# Reading the interface of an isoprenyl transferase minibinder

The target is a bacterial isoprenyl transferase: MRREVKAPNPHPSGATPPPIPADKVPHHVAIVMDGNGRWAKQRGLPRTAGHEAGEASLFDCVEGAIELGIGAISAYAFSTENWRRSPEEVRFLMGFNRDVIRRRRDEMHELGVRVRWAGRRPRLWRSVIKELEVAEELTKDNDVLTLTMCVNYGGRAEIADAAAAIAREVAAGRLKPDKVDEETVARFLDEPDMPDVDLFVRSSGENRTSNFLLWQSAYAELVFLDTLWPDFDRRQLWQACEEYASRQRRFGSA

The starting design is a 63-residue minibinder: PPNVIDKSGDPEYLYQLYKNMTSEERRAAIRALMGNDLTEEELEGLEENVLYQLERLAREARR

Modelled complex:
Amino acid sequence: MRREVKAPNPHPSGATPPPIPADKVPHHVAIVMDGNGRWAKQRGLPRTAGHEAGEASLFDCVEGAIELGIGAISAYAFSTENWRRSPEEVRFLMGFNRDVIRRRRDEMHELGVRVRWAGRRPRLWRSVIKELEVAEELTKDNDVLTLTMCVNYGGRAEIADAAAAIAREVAAGRLKPDKVDEETVARFLDEPDMPDVDLFVRSSGENRTSNFLLWQSAYAELVFLDTLWPDFDRRQLWQACEEYASRQRRFGSA
Amino acid sequence: PPNVIDKSGDPEYLYQLYKNMTSEERRAAIRALMGNDLTEEELEGLEENVLYQLERLAREARR
């Protein structure tokens, strides 16, 4: 980092990060951003309004993560299962993801955020891929926080793709079957440098991982909050981090 | 098992019908259903997504 990075904006409420000891702050937080549809339905709005309302939530959480000293956020932006939604909603989500990435990448860069993409290419619009790749290139040397946008992502697909790539290397003679271990699998994942998930957070009250970061979350603490995603900001992220720190204290003091 | 049989909307038939259309025929069908102000990228994406949906529904119906 060779220049002045922008400090995160204070939360409008005046809230400040909780006093979590630095060694109890999760390094990598994975977020399942659930509840946009339910939020819209409760208000008599179309589902698209819920997605629009939820845009700010992620980026507020990124700023709050920086304030707390979190090193990595991974956000479940579009799952491989989301292709099952109506063609109208899928069309909206493709344009929305493209536009959000384009709108936000310069601000992420100013904050010193490194943007990464994890996910598959099939069926994803070329313009979405382009905007993700532009964001990756723009922010590649940033080191304040890594934000991984998980777009067209599925954990089972990621592992299956890794297995296929390993099989090709074995068939080519570049890898011996007896040398395939956990480190090998990790090396062939979408983001091989991604640290293991310490804290897995899901909004909207559902208690399941939904195929997100299956490999990387093997040892994660799981925190499920009832808050719908458009109502979720750094304060809910911090609440989940406080729970994480509390569990680490109990674990360590046994 | 609750078998929702729709002979006029048989998922395998619809999948094969759509799959065998030309790209222009698929796009015409998409415009008829979703409107005429779609960009080329939107049409390309929808064409592919509708194929995926019909294929998935056909596979699920074979269970």
């Amino acid at each position: 980092m060779r220049r002045e990075v922008k400090a995160p904006n204070p939360h409008p409420s005046g809230a400040t990060p909780p006093p979590i000891p630095a060694d109890k702050v999760p390094h990598h937080v994975a977020i399942v951003m659930d509840g946009n549809g339910r939020w819209a339905k409760q208000r008599g709005l179309p589902r698209t309004a819920g997605h629009e309302a939820g845009e700010a939530s992620l980026f507020d959480c990124v700023e709050g993560a920086i304030e707390l000293g979190i090193g990595a956020i991974s956000a479940y932006a579009f799952s491989t299962e989301n292709w099952r939604r109506s063609p109208e909603e899928v069309r909206f989500l493709m344009g929305f993801n493209r536009d959000v990435i384009r709108r936000r990448r310069d601000e992420m860069h100013e904050l010193g955020v490194r943007v990464r993409w994890a996910g598959r290419r099939p069926r994803l619009w070329r313009s979405v891929i382009k905007e993700l790749e532009v964001a990756e290139e723009l922010t590649k040397d940033n080191d304040v926080l890594t934000l991984t946008m998980c777009v067209n992502y599925g954990g089972r697909a990621e592992i299956a793709d890794a297995a296929a790539a390993i099989a090709r290397e074995v068939a080519a003679g570049r890898l011996k079957p007896d040398k395939v271990d956990e480190e090998t699998v990790a090396r062939f994942l979408d983001e091989p440098d991604m640290p293991d998930v310490d804290l897995f957070v899901r909004s909207s009250g559902e208690n399941r991982t939904s195929n997100f970061l299956l490999w990387q979350s093997a040892y994660a603490e799981l925190v499920f909050l009832d808050t719908l995603w458009p109502d979720f900001d750094r304060r809910q992220l911090w609440q989940a981090c406080e729970e994480y720190a509390s569990r680490q204290r109990r674990f360590g003091s046994a | 098992p609750p078998n929702v049989i729709d002979k006029s909307g048989d998922p395998e038939y619809l999948y094969q019908l759509y799959k065998n259309m030309t790209s222009e025929e698929r796009r015409a069908a998409i415009r008829a259903l979703m409107g005429n102000d779609l960009t080329e990228e939107e049409l390309e994406g929808l064409e592919e997504n509708v194929l995926y949906q019909l294929e998935r529904l056909a596979r699920e119906a074979r269970r």

The target site includes Thr80, Trp83, Arg84, Pro87, Glu88, Val90, Arg91, Arg98, Arg126 and Ser127 in helices, and Arg85, Ser86, Arg123 and Trp125 in loops. All structures and binding effects here are computed, and only experiments could confirm them.

Each candidate makes one swap in the parent, the best design so far, and is compared with it.

## 1. Position 42

Q: The starting design has no reliable pose, so its contacts are unknown. What does aspartate in place of Glu42, in binder helix 3, do?

A: The candidate is expected to be a weaker binder and is dropped. Aspartate keeps the charge but shortens the reach. With the pose still uncertain, no contact explains the loss.

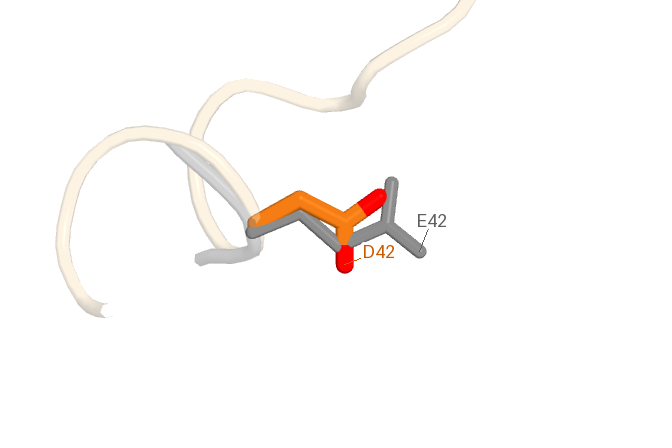
Aspartate (orange) in place of Glu42 (gray), with no target residue (blue in close-ups) near enough to draw. Throughout, dashed lines are the polar contacts of just the one model drawn; the description keeps to bonds found in a majority of the models.

## 2. Position 52

Q: Phenylalanine in place of Tyr52 removes a hydroxyl from a helix 3 residue whose partners are also unknown. Does it matter?

A: Expected binding is about the same, and the parent stays. Neither design docks convincingly, so there are no contacts to interpret.

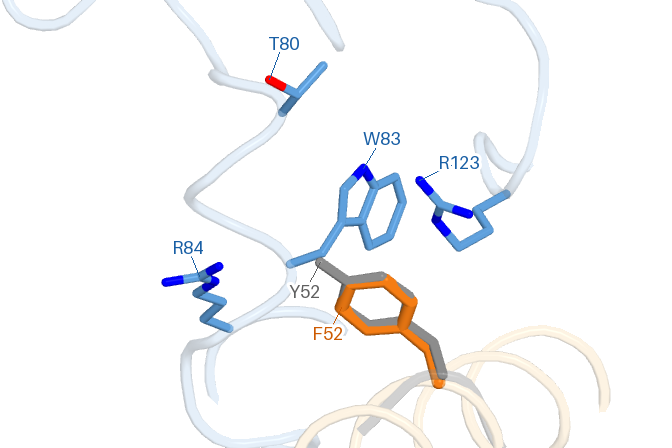
Phenylalanine in place of Tyr52, with target Thr80, Trp83, Arg84 and Arg123.

## 3. Position 33

Q: Leu33, in binder helix 2, has no assignable contacts either. How does arginine in place of Leu33 fare?

A: This candidate is expected to be a stronger binder and becomes the parent. It adopts a credible pose, with Arg33 against target Pro87 and salt-bridged to Glu88. The gain could come from that pairing or simply from removing a poorly suited leucine.

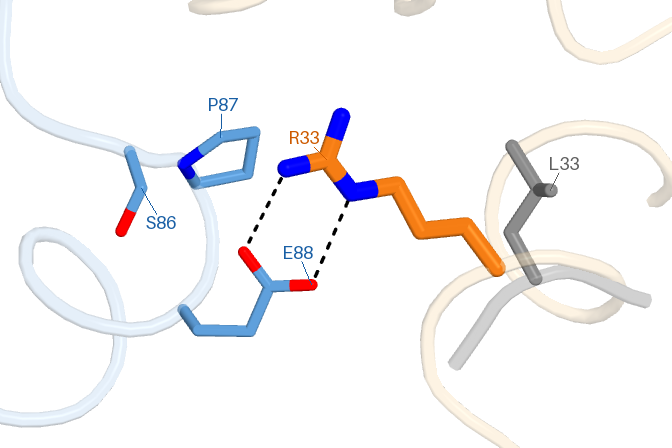
Arginine in place of Leu33, with target Ser86, Pro87 and Glu88.

## 4. Position 34

Q: Met34, next along helix 2, rests against target Pro87, Glu88 and Arg91. What follows from arginine in place of Met34?

A: A far weaker binder is expected, so methionine stays. The candidate has no dependable pose. Although Glu88 offers an opposite charge, arginine probably spoils a close fit and brings positive charge too near Arg91.

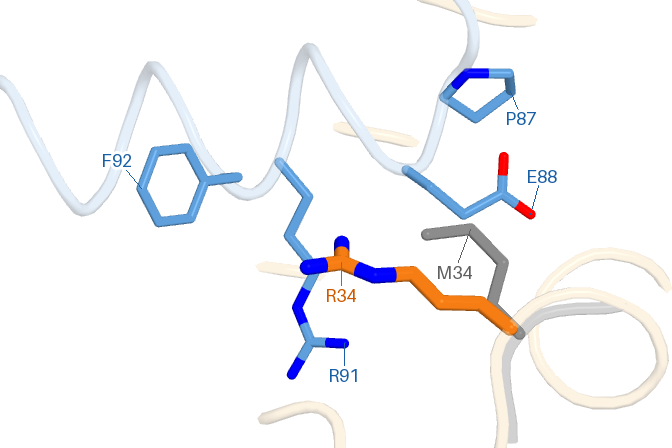
Arginine in place of Met34, overlaid on the parent's pose with target Pro87, Glu88, Arg91 and Phe92.

## 5. Position 42

Q: In the current parent, Glu42 lies against target Trp125 and Arg91 and forms a salt bridge with the latter. What about lysine in place of Glu42?

A: The candidate is expected to be a much weaker binder and is set aside. Its placement becomes uncertain, likely because reversing the charge turns attraction to Arg91 into repulsion. The earlier aspartate result suggests that length matters too.

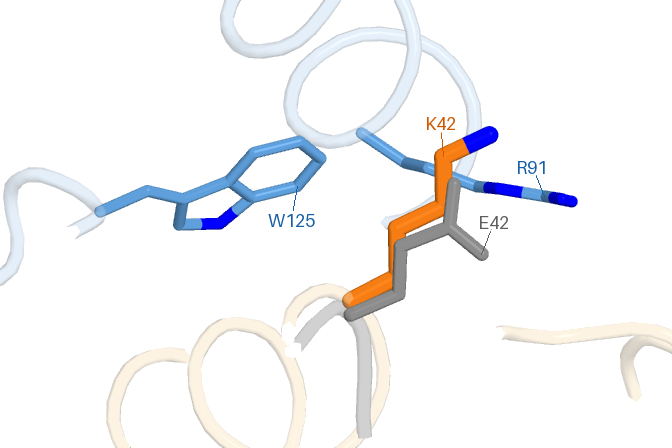
Lysine in place of Glu42, overlaid on the parent's pose with target Arg91 and Trp125.

## 6. Position 56

Q: Binder Arg56, in helix 3, touches target Arg84, with their positive charges close together. What does phenylalanine in place of Arg56 bring?

A: It is expected to make a stronger binder, and the swap is carried forward. Phe56 still leans on Arg84, so the likely benefit is keeping the contact while shedding the repulsion.

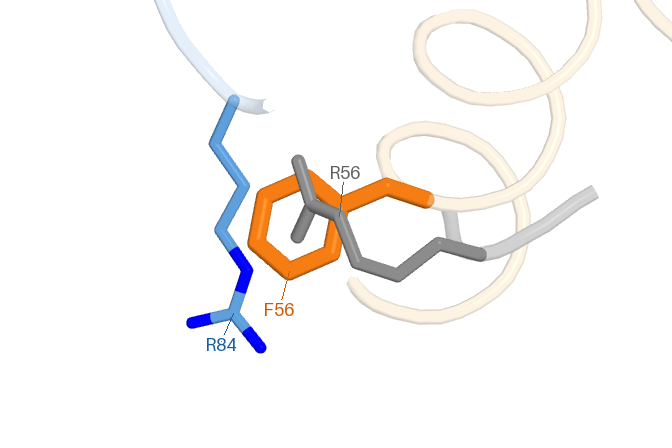
Phenylalanine in place of Arg56, with target Arg84.

## 7. Position 34

Q: Met34 still meets target Pro87, Glu88 and Arg91. How does the site take phenylalanine in place of Met34?

A: The result is expected to be a weaker binder, and the parent stands. The ring keeps Pro87 and Glu88 but misses Arg91. Binder Leu38 and Glu42 also stop packing against Arg91, and Arg33 leaves Pro87, though Glu41 gains a hydrogen bond to the target's Arg126 backbone. A rigid ring seems to fit less well than flexible methionine.

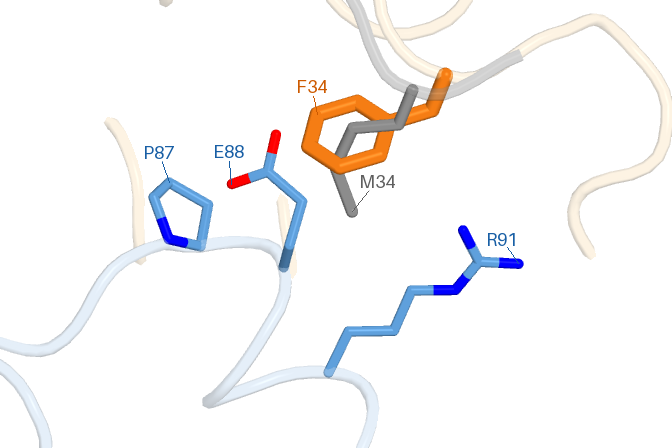
Phenylalanine in place of Met34, with target Pro87, Glu88 and Arg91.

## 8. Position 46

Q: Leu46, in helix 3, nestles among target Pro87, Arg91 and Trp125. What happens with aspartate in place of Leu46?

A: This is expected to be a far weaker binder, so leucine remains. Asp46 forms a salt bridge with Arg91 but loses leucine's packing. Binder Met34 also parts from Glu88 and Arg91, and Arg33 from Pro87. The charge pair apparently cannot repay the lost nonpolar contact.

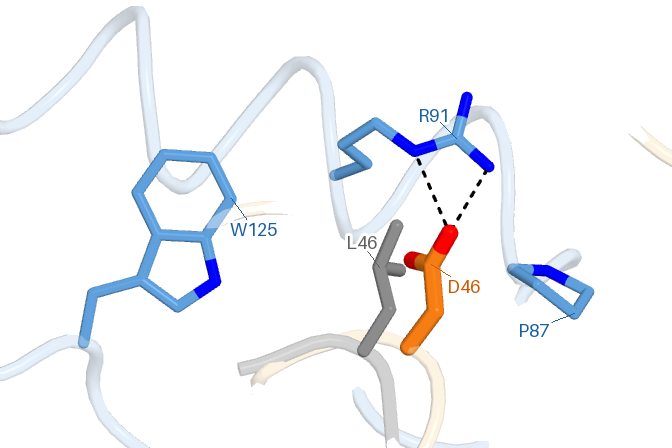
Aspartate in place of Leu46, with target Pro87, Arg91 and Trp125.

## 9. Position 56

Q: Phe56 sits against target Arg84. Does glutamate in place of Phe56 change the prediction?

A: The candidate is expected to be a comparable binder, and Phe56 is kept. Glu56 and binder Glu60 both form salt bridges with Arg84, to no net advantage. This suggests that removing the positive charge is what counts here.

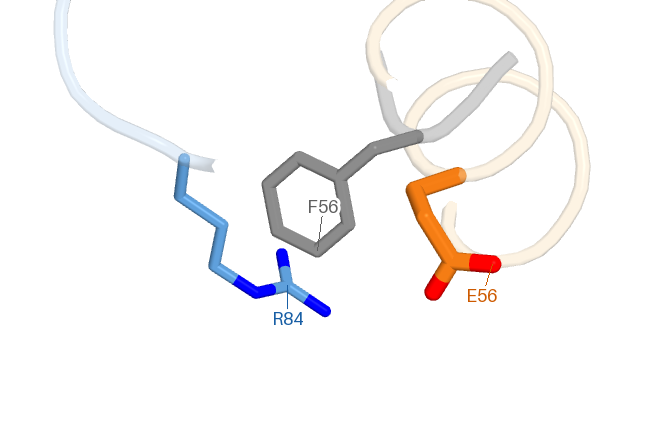
Glutamate in place of Phe56, with target Arg84.

## 10. Position 49

Q: Asn49, in helix 3, touches target Trp83 and Val90 and hydrogen-bonds to Trp125 and the Arg123 backbone. What comes of leucine in place of Asn49?

A: A stronger binder is expected, and it becomes the parent. Leu49 gives up the hydrogen bonds and packs against Trp83, Pro87 and Val90. Binder Glu41 gains a hydrogen bond to the target's Arg126 backbone, while Leu46 loses touch with Arg91 and Trp125. This largely nonpolar patch probably suits leucine better than an amide, which is costly to remove from water.

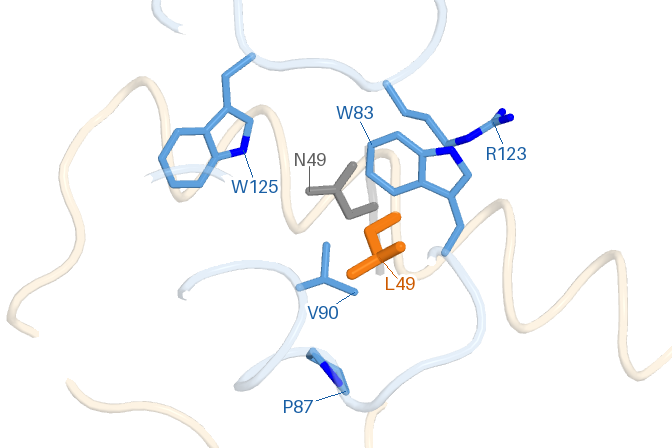
Leucine in place of Asn49, with target Trp83, Pro87, Val90, Arg123 and Trp125.

## 11. Position 53

Q: Gln53, a turn further along, hydrogen-bonds to the target backbone at Trp83 and Arg85. What comes of phenylalanine in place of Gln53?

A: The candidate is expected to be a much weaker binder and is discarded. The ring spreads over target Arg84, Arg85, Ser86 and Pro87. Other packing shifts, with binder Leu46 replacing Glu42 against Arg91, and Val50 replacing Arg33 against Pro87. The new surface likely cannot make up for the lost backbone hydrogen bonds.

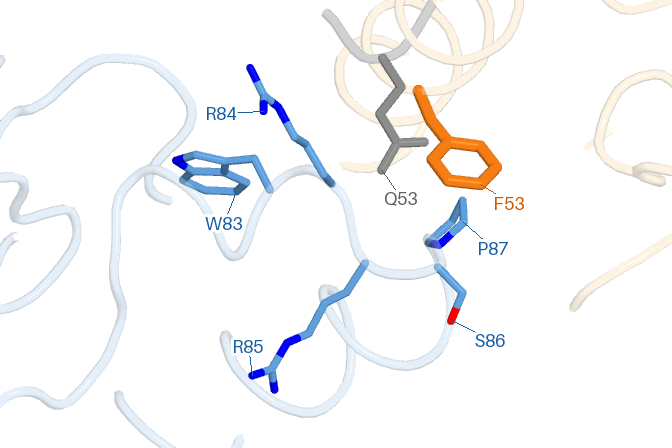
Phenylalanine in place of Gln53, with target Trp83, Arg84, Arg85, Ser86 and Pro87.

## 12. Position 57

Q: Leu57, in helix 3, makes no consistent contact with the target. What is the effect of arginine in place of Leu57?

A: An equally strong binder is expected, more or less, and the parent is retained. Arginine finds no lasting partner either, so the position appears to lie outside the working interface.

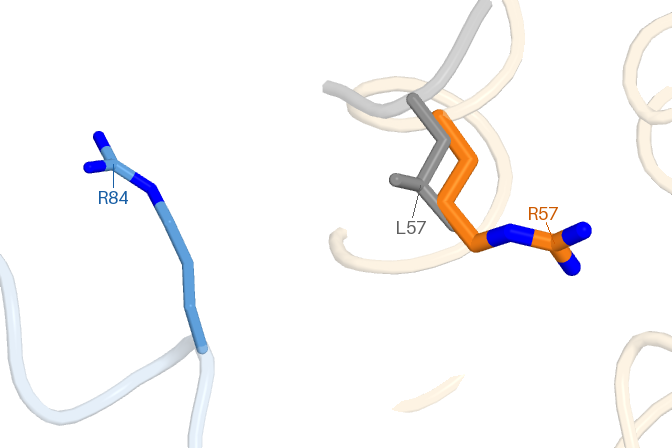
Arginine in place of Leu57, with target Arg84.

## 13. Position 33

Q: Arg33 contacts target Pro87 and pairs with Glu88. How does glycine in place of Arg33 compare?

A: It is expected to be about as strong a binder, and Arg33 stays. Gly33 only grazes Glu88, while binder Ile5 now reaches Pro87. The salt bridge looks dispensable in this parent, so the earlier gain may owe more to losing leucine than to adding arginine.

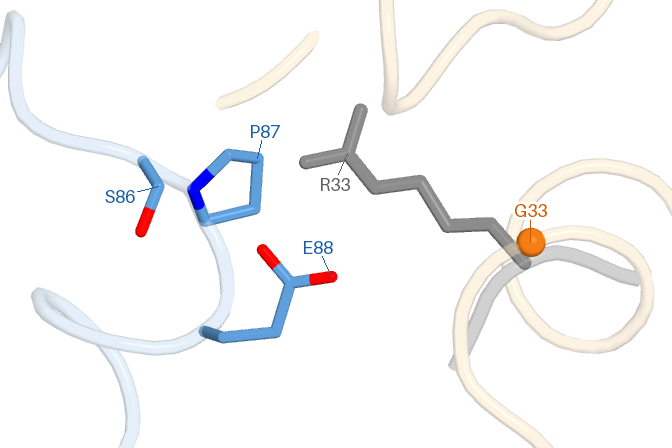
Glycine in place of Arg33, with target Ser86, Pro87 and Glu88.

## 14. Position 56

Q: The ring of Phe56 rests on target Arg84. What about leucine in place of Phe56?

A: Expected binding hardly moves, so the parent carries on. Leu56 keeps the Arg84 contact, and binder Glu60 forms a salt bridge with that arginine. An aromatic ring seems unnecessary, since phenylalanine, glutamate and leucine all serve.

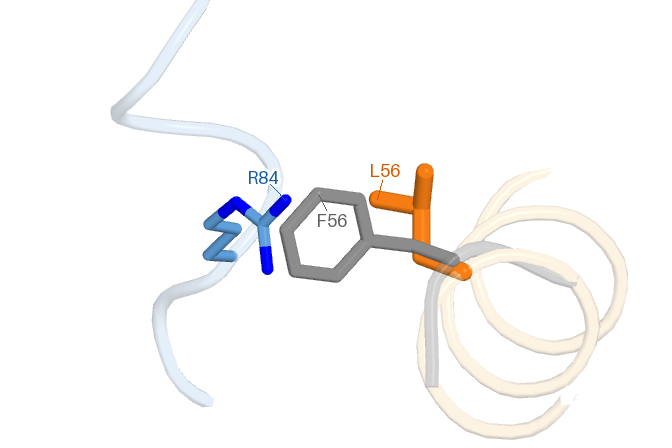
Leucine in place of Phe56, with target Arg84.

## 15. Position 46

Q: In this parent, Leu46 touches target Pro87. What does tyrosine in place of Leu46 do?

A: The swap is expected to give a far weaker binder and is not kept. Tyr46 contacts Pro87 and Arg91 and hydrogen-bonds to the Pro87 backbone. However, binder Met34 and Glu42 lose their packing against Arg91, and Arg33 leaves Pro87. The bulky ring probably crowds its neighbors out of place.

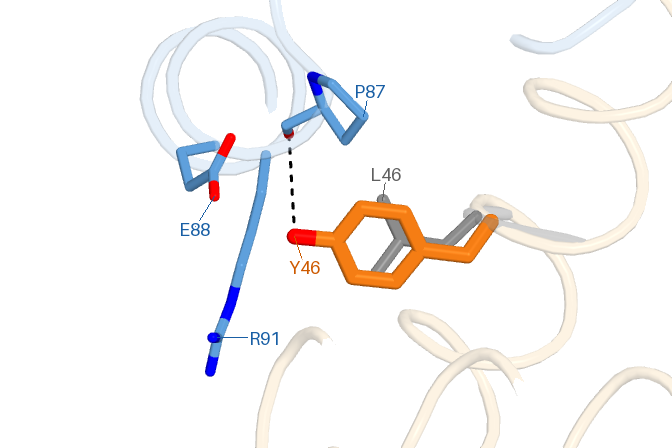
Tyrosine in place of Leu46, with target Pro87, Glu88 and Arg91.

## 16. Position 52

Q: Tyr52 now lies against target Trp83 and Arg123. How does tryptophan in place of Tyr52 fare?

A: The candidate is expected to be a similar binder, and tyrosine remains. Trp52 keeps those partners and also reaches Arg84. Tyrosine may already cover the useful surface.

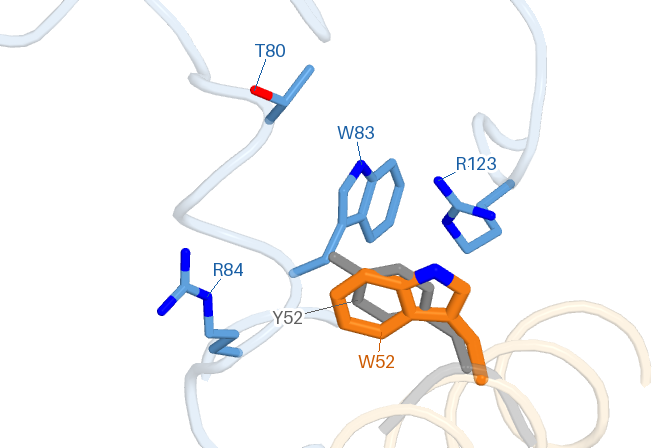
Tryptophan in place of Tyr52, with target Thr80, Trp83, Arg84 and Arg123.

## The resulting design

The best design overall is candidate 10: PPNVIDKSGDPEYLYQLYKNMTSEERRAAIRARMGNDLTEEELEGLEELVLYQLEFLAREARR

It carries arginine in place of Leu33, leucine in place of Asn49 and phenylalanine in place of Arg56. It has a confidently modelled interface and is expected to be a far stronger binder than the start.

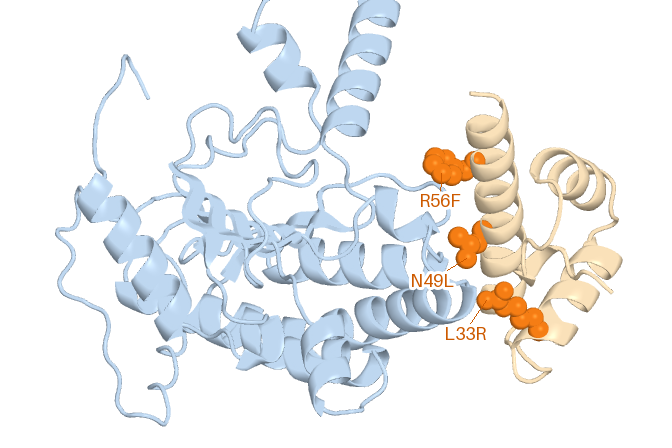
The final complex, with the target pale blue, the binder pale orange and the side chains that differ from the start as orange spheres.

## What this target wants from a binder

The predictions favor an interface carried by binder helix 3, with support from helix 2. At its center they prefer medium-sized nonpolar side chains: Leu49 against target Trp83, Pro87 and Val90, Leu46 against Pro87, and flexible Met34 across Pro87, Glu88 and Arg91.

Around that center, they favor keeping binder Gln53 for its hydrogen bonds to the target backbone, and Glu42 for its salt bridge with Arg91. Binder Glu41 and Glu44 also engage target Arg126 in the model, though no swap tests them.

Other binder positions allow more freedom. Position 52 accepts each aromatic residue tried, 57 takes leucine or arginine, and 33 does as well with glycine as with arginine. Position 56 mainly seems to need no positive charge facing target Arg84.

The predictions argue against positive charge at 34, 42 and 56, a shorter acid at 42, aspartate at 46, leucine at 33, and aromatic rings at 34, 46 and 53. A new contact here is seldom expected to pay if it unsettles the packing of binder Met34 and Glu42 against target Arg91.